# Engineering a nanobody against a bacterial ABM domain-containing protein

The target is a bacterial ABM domain-containing protein: MSGVTLTGTLTCATTGEAALVRRLLPAHIAASRAEPGCLRFDVTPRACGRVWDVSEEFTCADAFDAHQRRTQASLWGSATAHITRAFTRSEGPAG

The starting nanobody, numbered sequentially rather than by an antibody scheme: DVQLVESGGGVVQPGGSLRLSCVASGYSDSIYEAGWYRQAPGKEREKVAHIDSEGTTYYADSAKGRFTISRDESKNTVYLQMNSLRPEDTAAYYCRANPSILSPTYWGQGTLVTVSS

Co-folded model of the target and the binder:
Amino acid sequence: MSGVTLTGTLTCATTGEAALVRRLLPAHIAASRAEPGCLRFDVTPRACGRVWDVSEEFTCADAFDAHQRRTQASLWGSATAHITRAFTRSEGPAG
Amino acid sequence: DVQLVESGGGVVQPGGSLRLSCVASGYSDSIYEAGWYRQAPGKEREKVAHIDSEGTTYYADSAKGRFTISRDESKNTVYLQMNSLRPEDTAAYYCRANPSILSPTYWGQGTLVTVSS
Repeated sequence: MSGVTLTGTLTCATTGEAALVRRLLPAHIAASRAEPGCLRFDVTPRACGRVWDVSEEFTCADAFDAHQRRTQASLWGSATAHITRAFTRSEGPAG
Repeated sequence: DVQLVESGGGVVQPGGSLRLSCVASGYSDSIYEAGWYRQAPGKEREKVAHIDSEGTTYYADSAKGRFTISRDESKNTVYLQMNSLRPEDTAAYYCRANPSILSPTYWGQGTLVTVSS
């Protein structure tokens, strides 16, 4: 098994950052789920409205790299680059 | 509890047809978006078809012109019509669905399709 899983949090420091994420996130989720190699793309807000739980899975490293390139080139990527991310990447079969 | 259950797999000769169904249960919302994936032994799981919230469909190059994804919201069911089947289509076929943009992703357990003479 050679899949890639990414899990963690996106944490907004200000209400302005949170508003930006709420506005741009739906299109980013939809585009990510449409990617050929995307198996899961779950981004769920916590009750506080400032933190999102992120859970992503891709068929392989190449698929994940393609996702990262599209993301970096997107409005989502440029507009939210400054927002704090705490992610863990894992590969292959997980225990 | 949300469950996706696939059916319709089986053994068919080259050139034959099969219709796969994926029925969602355990929630009242219509399926927001869904996809069909397949995995042959020793291969990576690949997306075969996808239908988005607006009903727009997308297909892998290997499926274009032969496979059709569709959705029946009244039955909370997603279909994959597979025509002109080839031995290379032999795989376990899986349904993936999200009931909303912020929902978790759900997967079915799969249905086996075998294309051989």

Every structure and change in binding below is computed, not measured.

## CDR3 around target R33

The first mutant is N98M, at a CDR3 asparagine that rests against target R33. Predicted binding deteriorates, so the starting design remains the running best. M98 still lies against R33, but binder E33 stops packing on that arginine and binder S100 loses its backbone hydrogen bond to it. Nonpolar contact alone may not be enough at position 98.

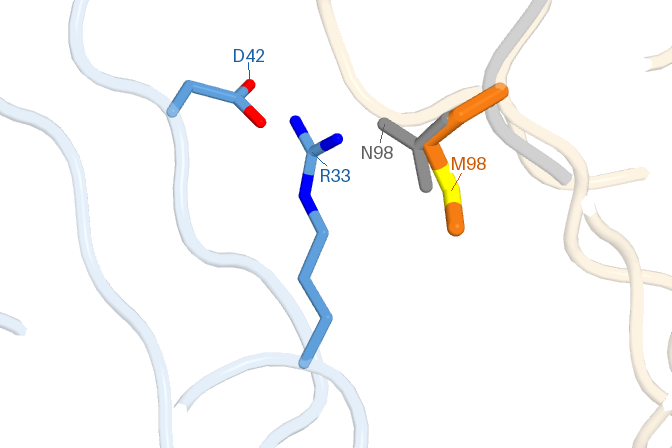
N98M beside target R33 and D42, with the old side chain in gray, the new one in orange and target residues in blue. Only one of the repeated predictions is pictured each time, with dashes for its possible hydrogen bonds; the text counts only contacts that most of the models share.

Next is R96M/L102P/S103V. Binder R96 hydrogen bonds to the backbone of target R33 and C38, L102 sits against target P45, and the S103 backbone bonds to R33. Together, these substitutions are predicted to impair binding severely and are dropped. No reliable bound structure emerges. Proline and a β-branched valine could distort the loop, but their effects cannot be separated from that of R96M.

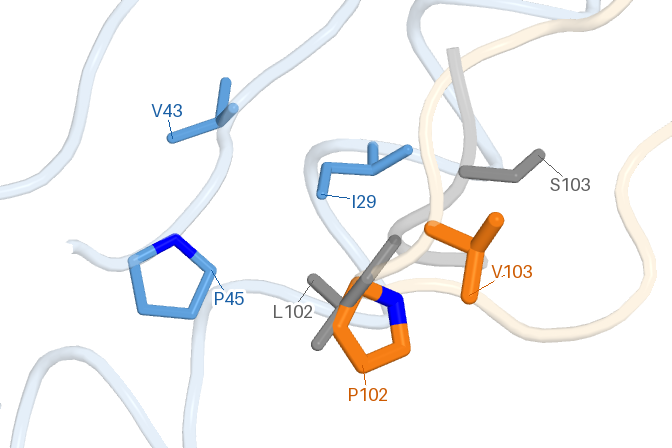
L102P and S103V, shown with target I29, V43 and P45.

R96M/N98L/P104W replaces the same arginine, the asparagine against target R33, and a proline that only grazes target D42. Relative to the running best, it greatly reduces computed binding and is not kept. The nanobody's placement is uncertain, leaving no contacts to explain why. Three large hydrophobic side chains may be a poor match for this charged patch.

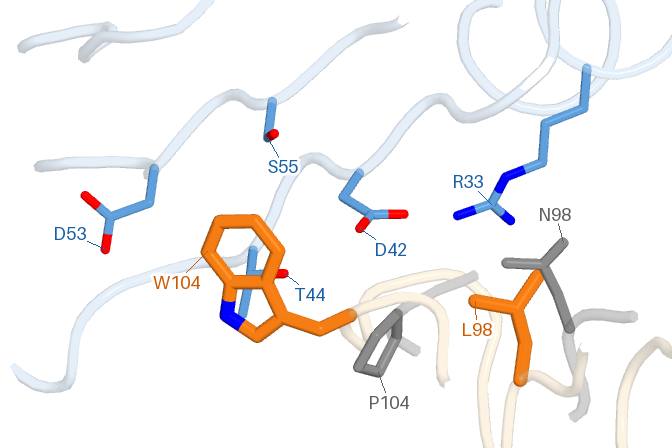
P104W and N98L among target R33, D42, T44, D53 and S55.

## The base of CDR3 and target D42

R96A/P104V/T105S again changes the backbone-bonding arginine and the proline near target D42. It also trims T105, which leans on target R40 and hydrogen bonds to D42 through both backbone and side chain. The predicted interface is better, and this mutant becomes the running best.

A96 has no consistent target contact, V104 brushes D42 and T44, and S105 keeps the D42 bonds while giving up R40. The framework adjusts too: binder E44 and R45 reach target T59, and binder K47 bonds to the target C38 backbone in place of binder Y37, letting go of target A34 and P36. Removing bulk may let the nanobody settle differently, though no single substitution can take the credit.

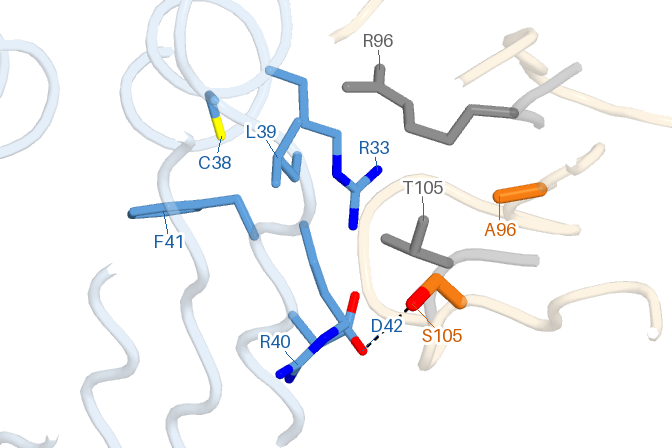
T105S and R96A with target R33 and the stretch from C38 to D42.

On that new background, S105L replaces the serine whose backbone and hydroxyl both bond to target D42. Modelled binding deteriorates sharply, so serine stays. There is no dependable structure to inspect, but leucine cannot make the side-chain hydrogen bond, and its bulk could push the binder backbone away from the target strand. A small hydroxyl-bearing residue probably fits best here.

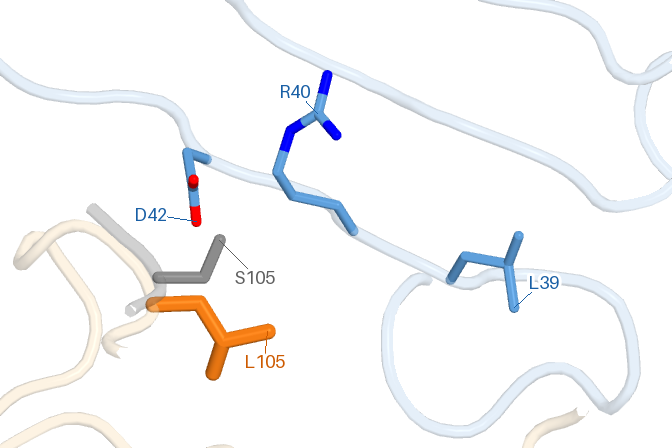
S105L next to target L39, R40 and D42.

N98Q/V104P/S105Q lengthens N98, which now bonds to target D42 as well as touching R33, restores proline at the lightly engaged position 104, and replaces the D42-bonded serine. This combination is expected to impair binding badly and is discarded. Its binding mode is unresolved. Glutamine can hydrogen bond, but its longer reach may put the polar group in the wrong place at 98, 105 or both.

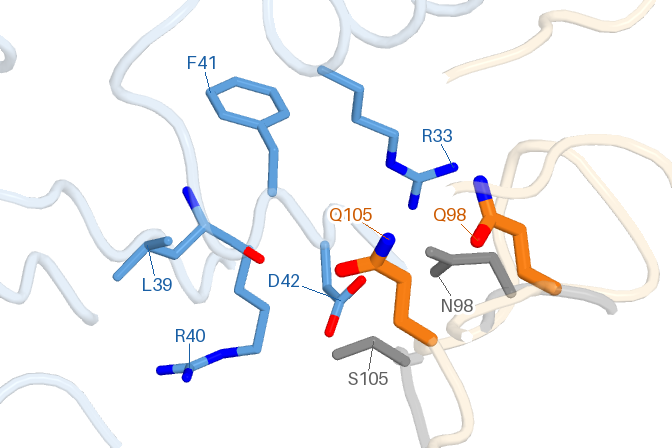
S105Q and N98Q with target R33, L39, R40, F41 and D42.

## The middle of CDR3, facing target R33 and F41

N98Y puts an aromatic ring in place of the asparagine that touches target R33 and bonds to D42. Its predicted effect is to improve binding, and it joins R96A/P104V/T105S in the running best.

Y98 lies against both R33 and target F41 and hydrogen bonds to the F41 backbone. Elsewhere, binder Y37 gains a bond to the target L39 backbone, binder R45 forms a salt bridge with target E57, and binder H50 meets R33, while binder Y58 leaves target P36. Tyrosine plausibly suits this spot because it offers a flat face for packing along with a hydroxyl that reaches the strand.

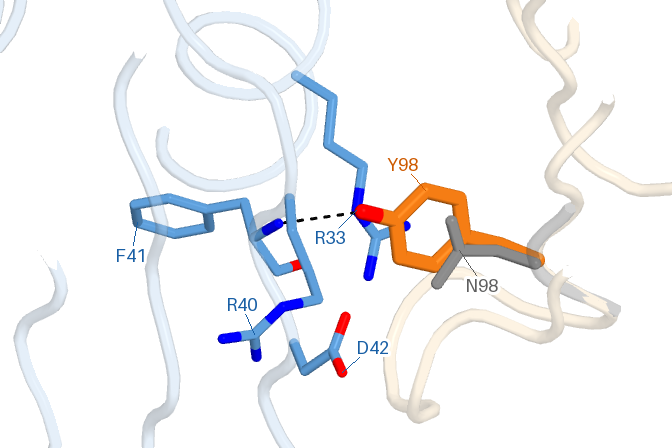
N98Y beside target R33, R40, F41 and D42.

S100K changes a serine that bonds to target R33 through its backbone. The computed interface is about as good as that of the running best, and the substitution is not adopted. K100 only skims R33 and binder I101 loses target A30, while binder Y98 picks up a bond to target D42. These small shifts may cancel out.

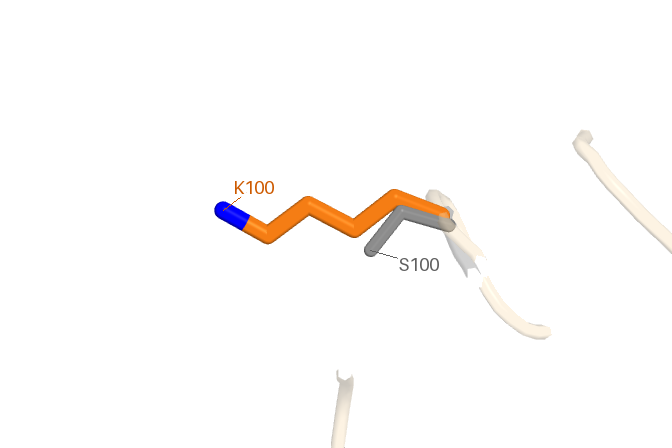
S100K, with no target residue close enough to be drawn.

Y98R replaces the tyrosine that lies against target R33 and F41 and bonds to the F41 backbone. Predicted binding falls steeply, so tyrosine is retained. R98 forms a salt bridge with target D42 and still touches R33, but the F41 contacts are gone, and binder H50 and S100 lose their hold on R33. Two positive charges now sit close together, and that repulsion, along with the loss of F41, probably outweighs the new salt bridge.

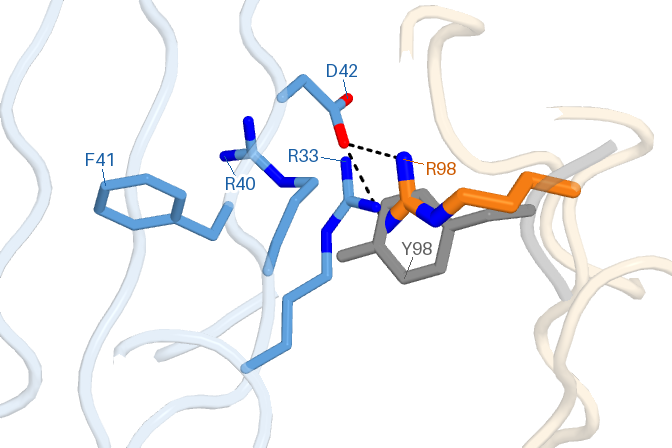
Y98R among target R33, R40, F41 and D42.

E33Q/Y98D/L102Y alters the binder's CDR1 glutamate, which forms a salt bridge with target R33, the tyrosine against R33 and F41, and the leucine now resting on target V43 and P45. These changes are predicted to weaken binding greatly, and none is kept. No trustworthy complex is available to apportion the blame. Neutralizing E33 and removing the ring at 98 both take away partners of R33, and a tyrosine at 102 may also be too bulky.

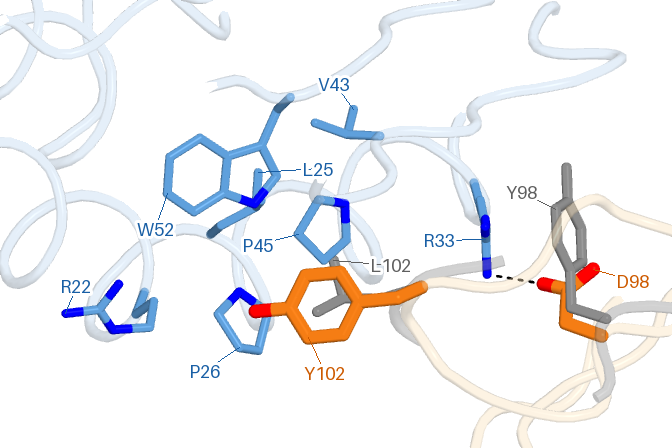
L102Y and Y98D with target residues including L25, P26, R33, V43, P45 and W52.

Y98F removes only the hydroxyl that bonds to the target F41 backbone, leaving the ring that contacts R33 and F41. Compared with the running best, it drastically reduces modelled binding, and Y98 stays. The nanobody can no longer be placed with confidence. Because just one oxygen is missing, this is the clearest sign that the hydroxyl matters, presumably through its hydrogen bond. It also fits the earlier result with methionine, which offers packing alone.

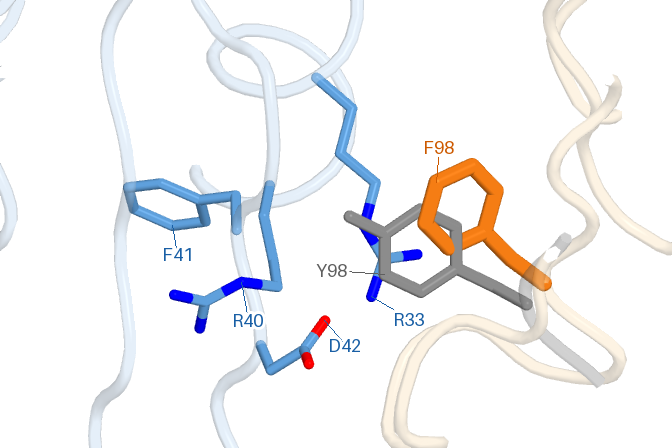
Y98F next to target R33, R40, F41 and D42.

## The CDR3 tip, between the target's helix and strand

L102M swaps the leucine on target V43 and P45 for a more flexible hydrophobic residue. The predicted interface roughly equals that of the running best, which keeps its leucine. M102 holds on to P45 and trades V43 for L25 and P26 on the target helix. This nonpolar patch seems broad enough to accept either side chain.

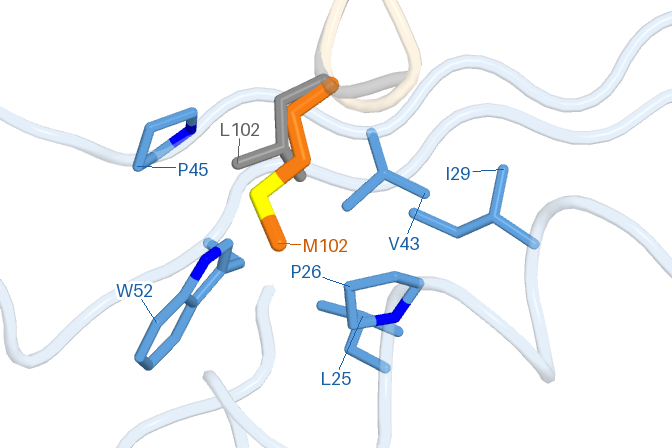
L102M with target L25, P26, I29, V43, P45 and W52.

S100E places an acid at the serine whose backbone bonds to target R33. Computed binding remains comparable, and the running best is unchanged. E100 makes only glancing contact with R33 and binder I101 again loses target A30, while binder Y98 gains contact with target D42 and binder K47 with target P36. Since lysine and glutamate fare alike, the side chain at 100 probably contributes little, and its backbone bond appears dispensable.

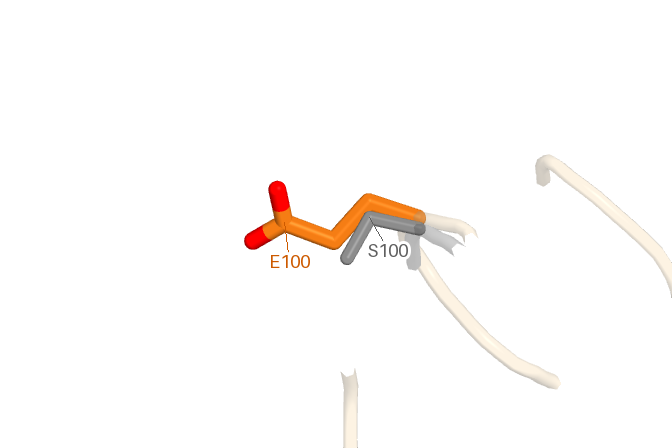
S100E, which has no target residue near enough to show.

S103R changes a serine whose backbone hydrogen bonds to target R33 and pairs with the backbone of target V43. The substitution is predicted to impair binding and is left behind. R103 only brushes R33, V43 and T44, without either bond. Binder S100 also loses its bond to R33, and binder R45 its salt bridge with target E57. A long, positive side chain near R33 may displace the loop, which would explain how a side-chain change costs backbone contacts.

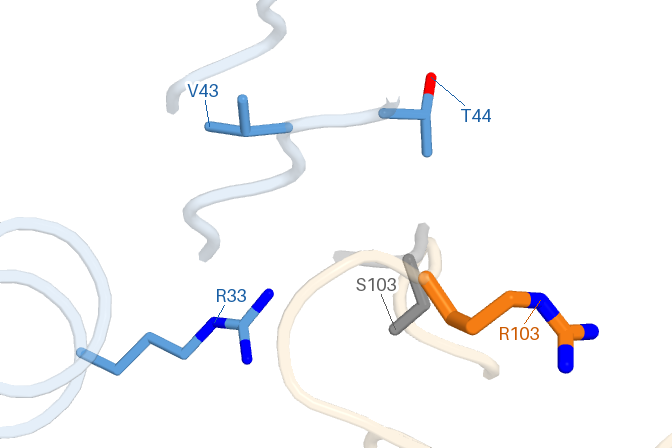
S103R beside target R33, V43 and T44.

## Contacts across the CDRs

E33D/H50D/V104K involves all three loops. Binder E33 pairs with target R33, H50 rests on target R33 and A34, and V104 now lies against target D42. The expected effect is a large reduction in binding, so the mutant is set aside. Acids near an arginine and a lysine near an aspartate look complementary on paper, yet no convincing bound arrangement appears. Aspartate may be too short at 33, or two neighboring acids may be costly to bury.

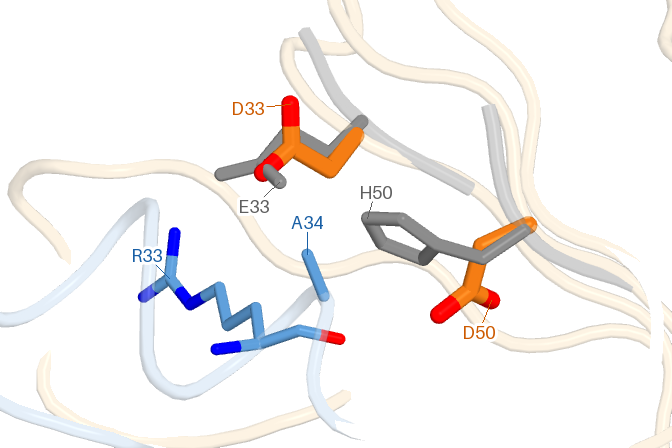
E33D and H50D laid onto the earlier design's pose, with target R33 and A34.

Y98I/S103D/S105H replaces three residues that hydrogen bond along the target strand, at F41, V43 and D42 respectively. The modelled interface is far worse than that of the running best, which stands. The geometry is too uncertain to read, but isoleucine and histidine both remove hydroxyls at positions where single substitutions have already been costly. The part played by S103D is unknown.

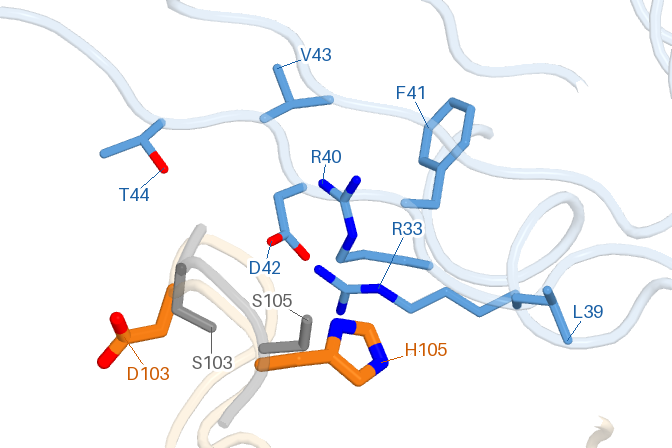
S105H and S103D with target R33 and the strand from L39 to T44.

Y98R/I101M/S105D changes the tyrosine against target R33 and F41, the serine bonded to D42, and I101, which nestles against target P26, I29 and A30 while its backbone bonds to R33. Predicted binding deteriorates severely, and these substitutions are not carried forward. No well-defined complex results. Y98R is already damaging alone, and D105 would put an acid beside D42, so this says little about methionine at 101.

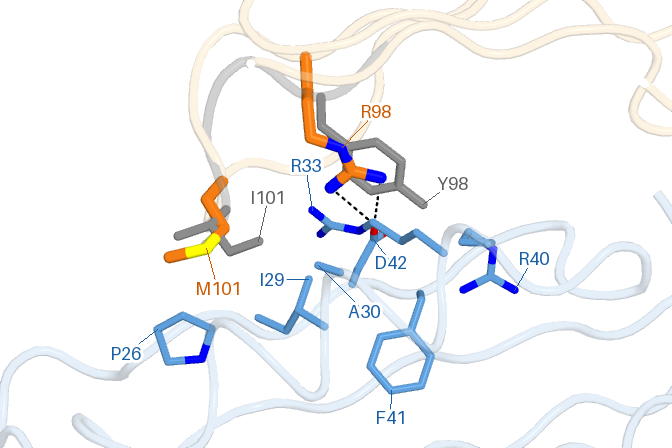
I101M and Y98R with target P26, I29, A30, R33, R40, F41 and D42.

## The whole interface

The best design overall is R96A/N98Y/P104V/S105 on the original framework, where S105 comes from T105S. It has a confidently modelled interface and is predicted to bind far better than the start.

Its sequence is: DVQLVESGGGVVQPGGSLRLSCVASGYSDSIYEAGWYRQAPGKEREKVAHIDSEGTTYYADSAKGRFTISRDESKNTVYLQMNSLRPEDTAAYYCAAYPSILSVSYWGQGTLVTVSS

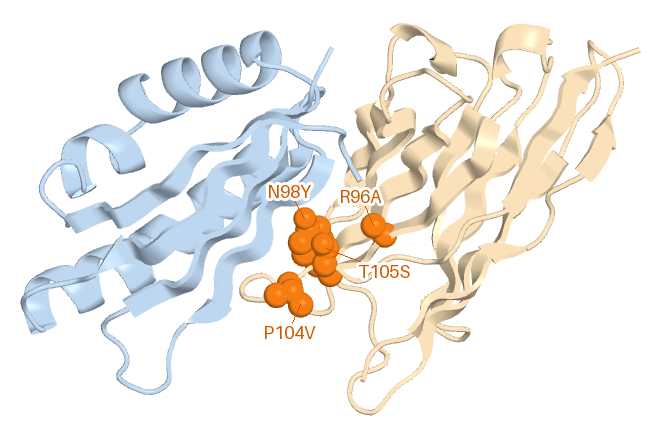
The final complex, with the target in pale blue, the binder in pale orange and side chains that differ from the start as orange spheres.

The predictions favor a binder that surrounds target R33 and hydrogen bonds along the neighboring strand from L39 to V43. The clearest preference is tyrosine at binder position 98, with its ring against R33 and F41 and its hydroxyl on the F41 backbone. Position 105 favors a small hydroxyl-bearing side chain facing target D42, and serine at 103 allows backbone pairing with target V43. Alanine at 96 and valine at 104 are supported only as a set with S105.

At the loop tip, binder I101 covers the target helix, position 102 takes leucine or methionine, and position 100 tolerates either charge. The favored design also keeps the salt bridge from binder E33 to target R33, binder H50 and Y58 against target A34, and framework contacts through Y37, E44, R45 and K47. Neither these residues outside CDR3 nor I101 are tested singly, so their value is inferred from the structure.

The predictions argue against a positive charge or a purely hydrophobic residue at 98, even phenylalanine, and against arginine at 103 or bulk at 105. They also give no reason to trade a well-placed hydrogen bond for a charge pair simply because an oppositely charged target residue is nearby.